The surface that this binder covered was mostly helical, a strip of hydrophobic side chains bordered by arginines and histidines. It belonged to a GAF and ANTAR domain-containing protein from Actinomycetospora.

Target sequence: MTVPRDELIAEVVVALTDTLRDDFDVADMLYTLTTACTELLDVDAAGMLLIDDEGRLVPVAATHDGSANLERLQVMIREGPCLDAVKVVKAVSCVDLEQDVGRWPDFVAQARAEGFRAAHAEPVALRGQVVGGLNLFRTRAGPMPAADERIAHFLATAAAIGILHRRAHRDVETVKDQLQQALTSRIVIEQAKGVLAERHEVELEAAFARLRRHARNTHQPLAVAAKAVLDGSLDPG

Starting binder, a 70-residue minibinder: MSDRIYELIDELAELLAELLEVMRDQREFAEIVIEVFQDIARIFAGGESDKSAEEILQRHIERVKRLLEQ

The binder's first helix lay against the target's Arg150, Arg127 and Leu164, while its second covered the target's Ile9, Val13, Phe154 and Ile161. All structures and outcomes here were computed, and none was measured in a laboratory.

The first trial put histidine in place of Gln26 and glycine in place of Ala45. Gln26 had hydrogen-bonded to the target's His165 and rested against His169, and Ala45 had touched the target's Asp6. What the pair produced was tighter predicted binding, and the variant became the current lead. His26 stayed against His169 without the hydrogen bond, and Gly45 hardly reached Asp6, so the contacts did not explain the gain.

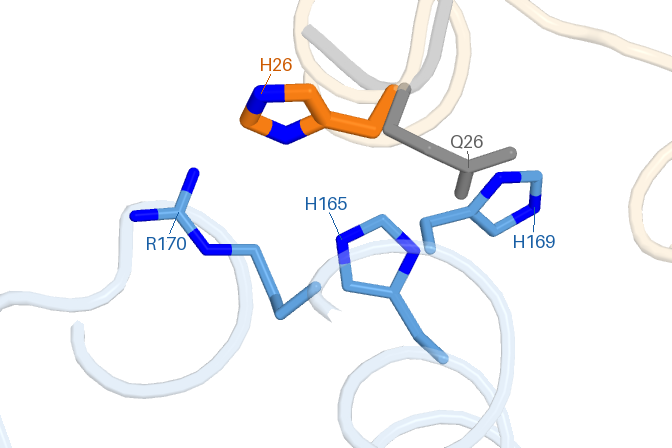
Histidine in place of binder Gln26 near target His165 and His169, with the old side chain gray, the new one orange and target residues blue. These views use one predicted model apiece and draw its polar contacts as dashes; the text follows the consensus of the predictions, so the two can differ.

Next came alanine in place of Arg24, a loop residue without steady target contact, and lysine in place of Phe37, which had nestled among the target's Leu16, Phe154, Ala158 and Ile161. For this pair, predicted binding was far lower than the current lead's. No reliable pose emerged, probably because burying a charge among hydrophobic side chains is costly.

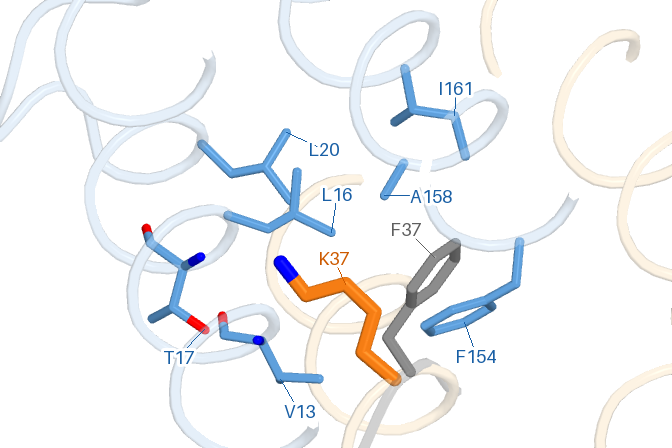
Lysine in place of binder Phe37, overlaid on the earlier pose, near target Phe154, Ala158 and Ile161.

The binder was then altered by arginine in place of Leu20, which had touched the target's Leu164 and His165, and leucine in place of Ala41, which had touched the target's Ile9. Its modelled grip was greatly loosened, and its placement became uncertain. Either charge at a hydrophobic contact or bulk in a tight space could have been responsible.

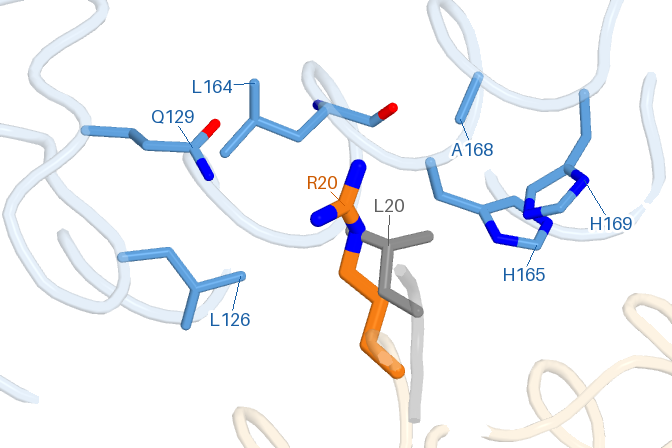
Arginine in place of binder Leu20, near target Leu164 and His165.

The fourth trial used tyrosine in place of Ala13 and arginine in place of Glu14. Ala13 had only grazed the target's Leu126 and Thr157, and Glu14 the target's Arg127. With these substitutions, the binder was expected to bind more tightly, and both were carried forward. Tyr13 lay against the target's His153 and Thr157, while Arg14 found no steady partner, suggesting that the ring helped by filling unused space. Binder Asp10 also gained a salt bridge to target Arg150, while binder Glu21 lost its bridge to Arg127.

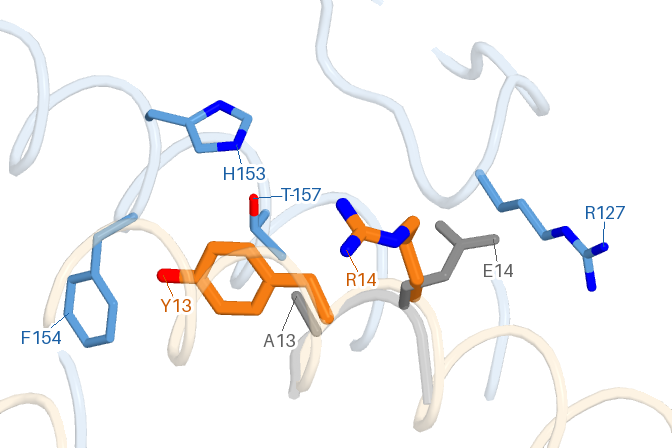
Tyrosine and arginine in place of binder Ala13 and Glu14, near target Arg127, His153 and Thr157.

Phenylalanine in place of Tyr6 was then paired with aspartate in place of Phe44. Both old rings had leaned on the target's Arg150, and Phe44 also on Ile151 and Phe154. If these changes were made, binding was likely to be far poorer. No dependable pose was found, plausibly because a short, charged side chain could not replace a ring on that hydrophobic patch.

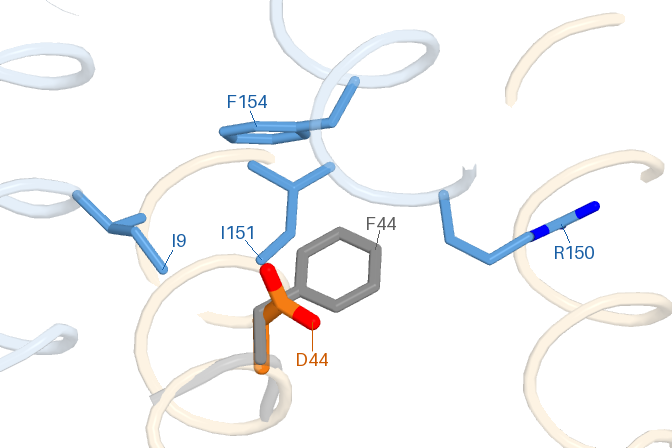
Aspartate in place of binder Phe44, overlaid on the earlier pose, near target Arg150, Ile151 and Phe154.

The sixth trial combined glutamate in place of Arg14, lysine in place of Val33 and threonine in place of Gln38. Arg14 had lacked a partner, Val33 had touched the target's Leu20 and Ile161, and Gln38 the target's Val13. The computed guess was that the set strengthened binding, and it became the current lead. The restored Glu14 formed a salt bridge with target Arg127. Lys33 lay along target Ile161 and hydrogen-bonded to His165 and the Thr17 backbone, while Thr38 made only glancing contact. The new polar pairings probably helped, though no substitution was tested alone.

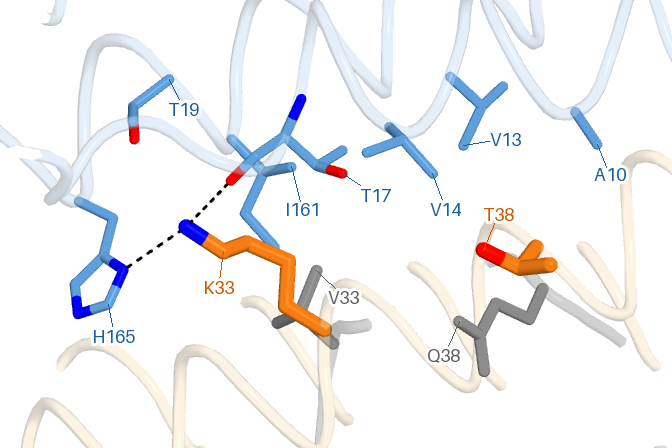
Lysine and threonine in place of binder Val33 and Gln38, near target Val13, Thr17, Ile161 and His165.

Then came glutamate in place of Asp10, isoleucine in place of Glu18 and tyrosine in place of Phe29. The old residues had respectively paired with the target's Arg150, touched Arg127, and covered Ile161 and His165. What this produced was weaker predicted binding. Ile18 still touched Arg127, but Glu10 traded the salt bridge for a hydrogen bond to target His153, and Tyr29 lost Ile161. Either loss might have mattered.

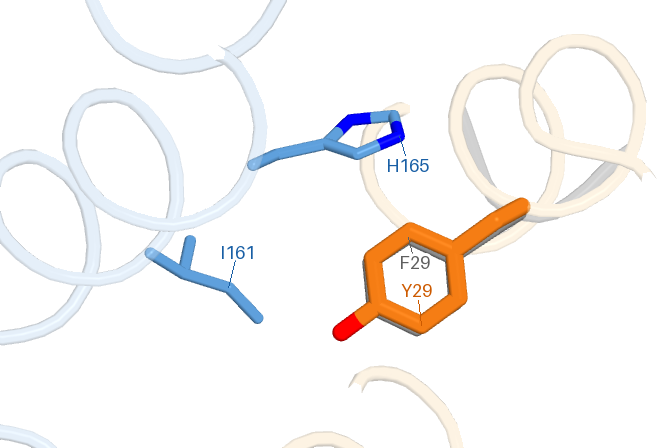
Tyrosine in place of binder Phe29, near target Ile161 and His165.

The eighth trial placed phenylalanine in place of Tyr6 and tryptophan in place of Phe37. Tyr6 had packed against the target's Arg150, with a backbone hydrogen bond, and Phe37 now sat among the target's Val13, Thr17, Phe154, Thr157, Ala158 and Ile161. For this pair, predicted binding was lower. Trp37 additionally reached target Leu126 and hydrogen-bonded to Thr157, but Arg150 lost both its hydrogen bond and its salt bridge to binder Asp10. Those losses may have outweighed the added contact.

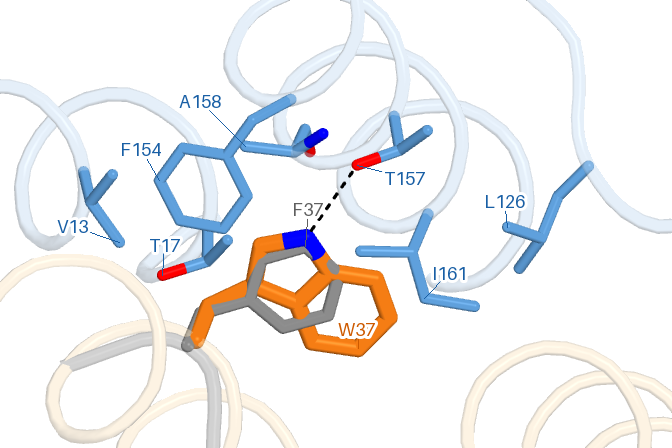
Tryptophan in place of binder Phe37, near target Leu126, Phe154 and Thr157.

The current lead was next altered by asparagine in place of Tyr13, which had rested on the target's Phe154 and Thr157, and again by tryptophan in place of Phe37 in the hydrophobic pocket. Its predicted grip was greatly loosened. Asn13 kept the same neighbors, but Trp37 missed Thr157, and binder Leu16 and Lys33 left target Ile161. A small polar residue beside an oversized ring probably fitted poorly.

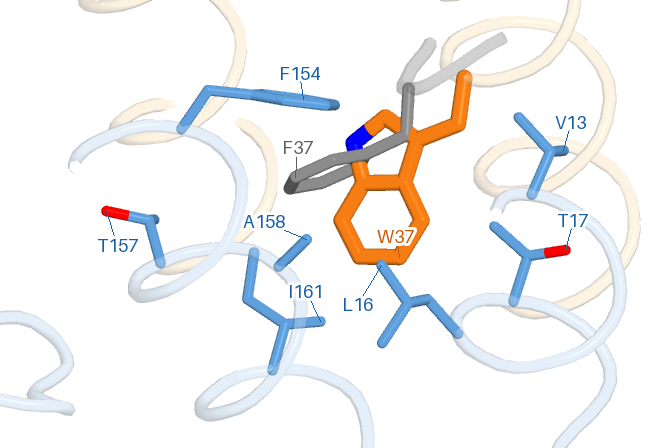
Tryptophan in place of binder Phe37, near target Val13, Leu16, Phe154 and Ile161.

The tenth trial introduced proline in place of His26 and glycine in place of Ala41. His26 had by now engaged the target's His165, Ala168 and His169, and Ala41 the target's Ile9, Ala10, Val13 and Phe154. With these, the binder was expected to bind about as tightly, and the current lead stayed. Pro26 kept His169 and made a backbone hydrogen bond to His165, while Gly41 barely met the target. Both positions apparently tolerated reduced contact.

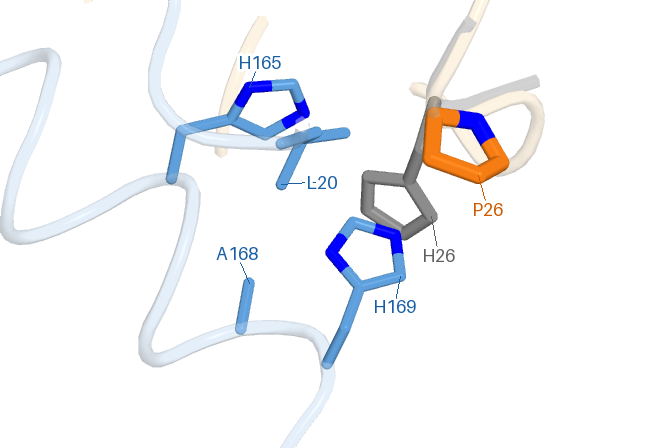
Proline in place of binder His26, near target His165, Ala168 and His169.

Methionine in place of Tyr13 and tyrosine in place of Phe37 followed, changing two rings that had shared the target's Phe154 and Thr157. If these were made, binding was likely to be poorer. Met13 added target Ala158, but Tyr37 lost Thr157 and Ile161, and binder Lys33 lost its bond to the target's Thr17 backbone. The pocket may have accommodated a hydroxyl badly.

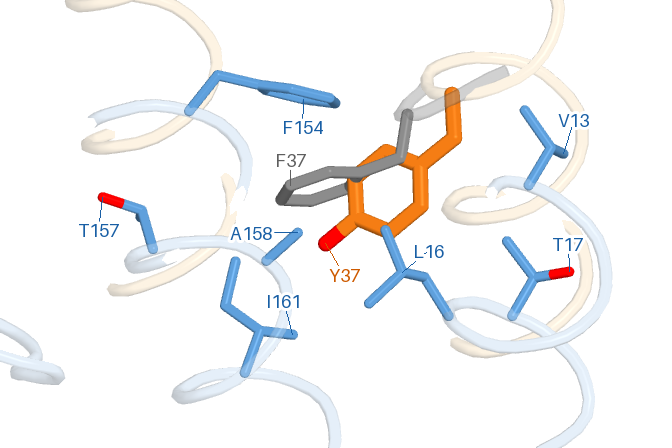
Tyrosine in place of binder Phe37, near target Phe154, Thr157 and Ile161.

The twelfth trial set lysine in place of Glu14, the partner of target Arg127, and leucine in place of Phe29, which had covered the target's Ile161 and His165. The computed guess was that this weakened binding. Lys14 scarcely touched Arg127, as might be expected of like charges, and Leu29 kept only His165. Both changes plausibly contributed.

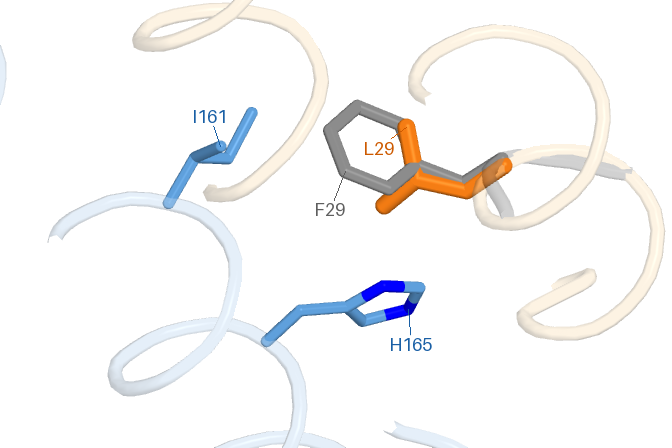
Leucine in place of binder Phe29, near target Ile161 and His165.

Phenylalanine in place of Tyr6, beside the target's Arg150, returned with isoleucine in place of Phe37 in the pocket. What they produced was weaker predicted binding. Ile37 fell short of the target's Thr157, Ala158 and Ile161, suggesting an underfilled pocket. As in the eighth trial, Arg150 lost its hydrogen bond and salt bridge, so Phe6 may have shared the blame.

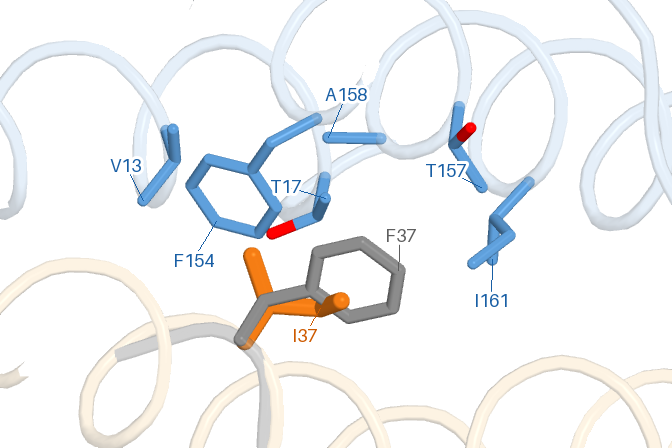
Isoleucine in place of binder Phe37, near target Val13, Thr17 and Phe154.

Another trial paired phenylalanine in place of Leu16, which had touched the target's Ile161, with tyrosine in place of Glu21, which had grazed the target's Gln129. For this pair, predicted binding was roughly steady, and neither was kept. Phe16 retained Ile161, and Tyr21 packed against and hydrogen-bonded to Gln129. That added contact, perhaps too exposed, brought no evident benefit.

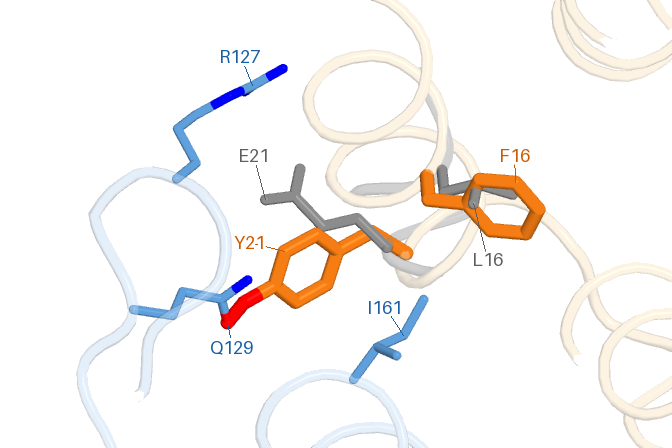
Phenylalanine and tyrosine in place of binder Leu16 and Glu21, near target Gln129 and Ile161.

The binder was also altered by threonine in place of Tyr13, which had lain on the target's Phe154 and Thr157, and asparagine in place of Gly45, which had skimmed the target's Asp6 and Ile9. Its modelled grip was greatly loosened. Thr13 barely reached Thr157, and Asn45 pressed on Asp6 and Ile9 while binder Ala41 lost Ile9. Removing the ring, crowding the end of the helix, or both could have been the cause.

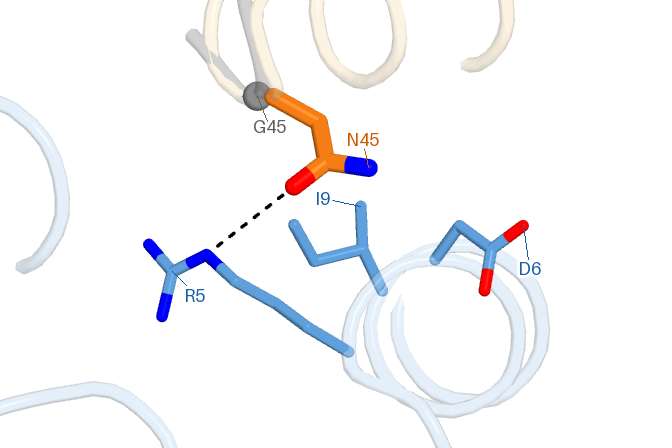
Asparagine in place of binder Gly45, near target Asp6 and Ile9.

The best design was therefore the one from the sixth trial, carrying Tyr13, His26, Lys33, Thr38 and Gly45. It had a confidently modelled interface and was predicted to bind far better than the starting binder.

Final sequence: MSDRIYELIDELYELLAELLEVMRDHREFAEIKIEVFTDIARIFGGGESDKSAEEILQRHIERVKRLLEQ

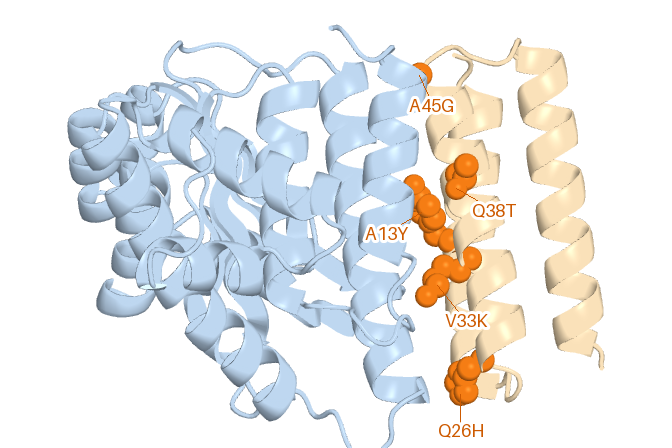
The final complex, with the target pale blue, the binder pale orange and the side chains that differ from the start as orange spheres.

Since substitutions always came in groups, the lessons for single positions are inferences. The predictions favored a hydrophobic center over the target's Phe154 and Ile161, built from binder Phe37, Tyr13, Phe29 and Phe44, with binder Leu20 against target Leu164. Every variant that replaced one of these fared worse, and those with a charge at binder position 20, 37 or 44 lost a reliable pose.

Around that center, the predictions favored binder Asp10 and Tyr6 at target Arg150, binder Glu14 at target Arg127, and binder Lys33 reaching the target's His165 and Thr17 backbone. Binder positions 16, 21 and 26 seemed more forgiving, while 41 and 45 appeared best kept small. The main things to avoid were buried charge, any resizing of the ring at binder position 37, and a small polar residue at binder position 13.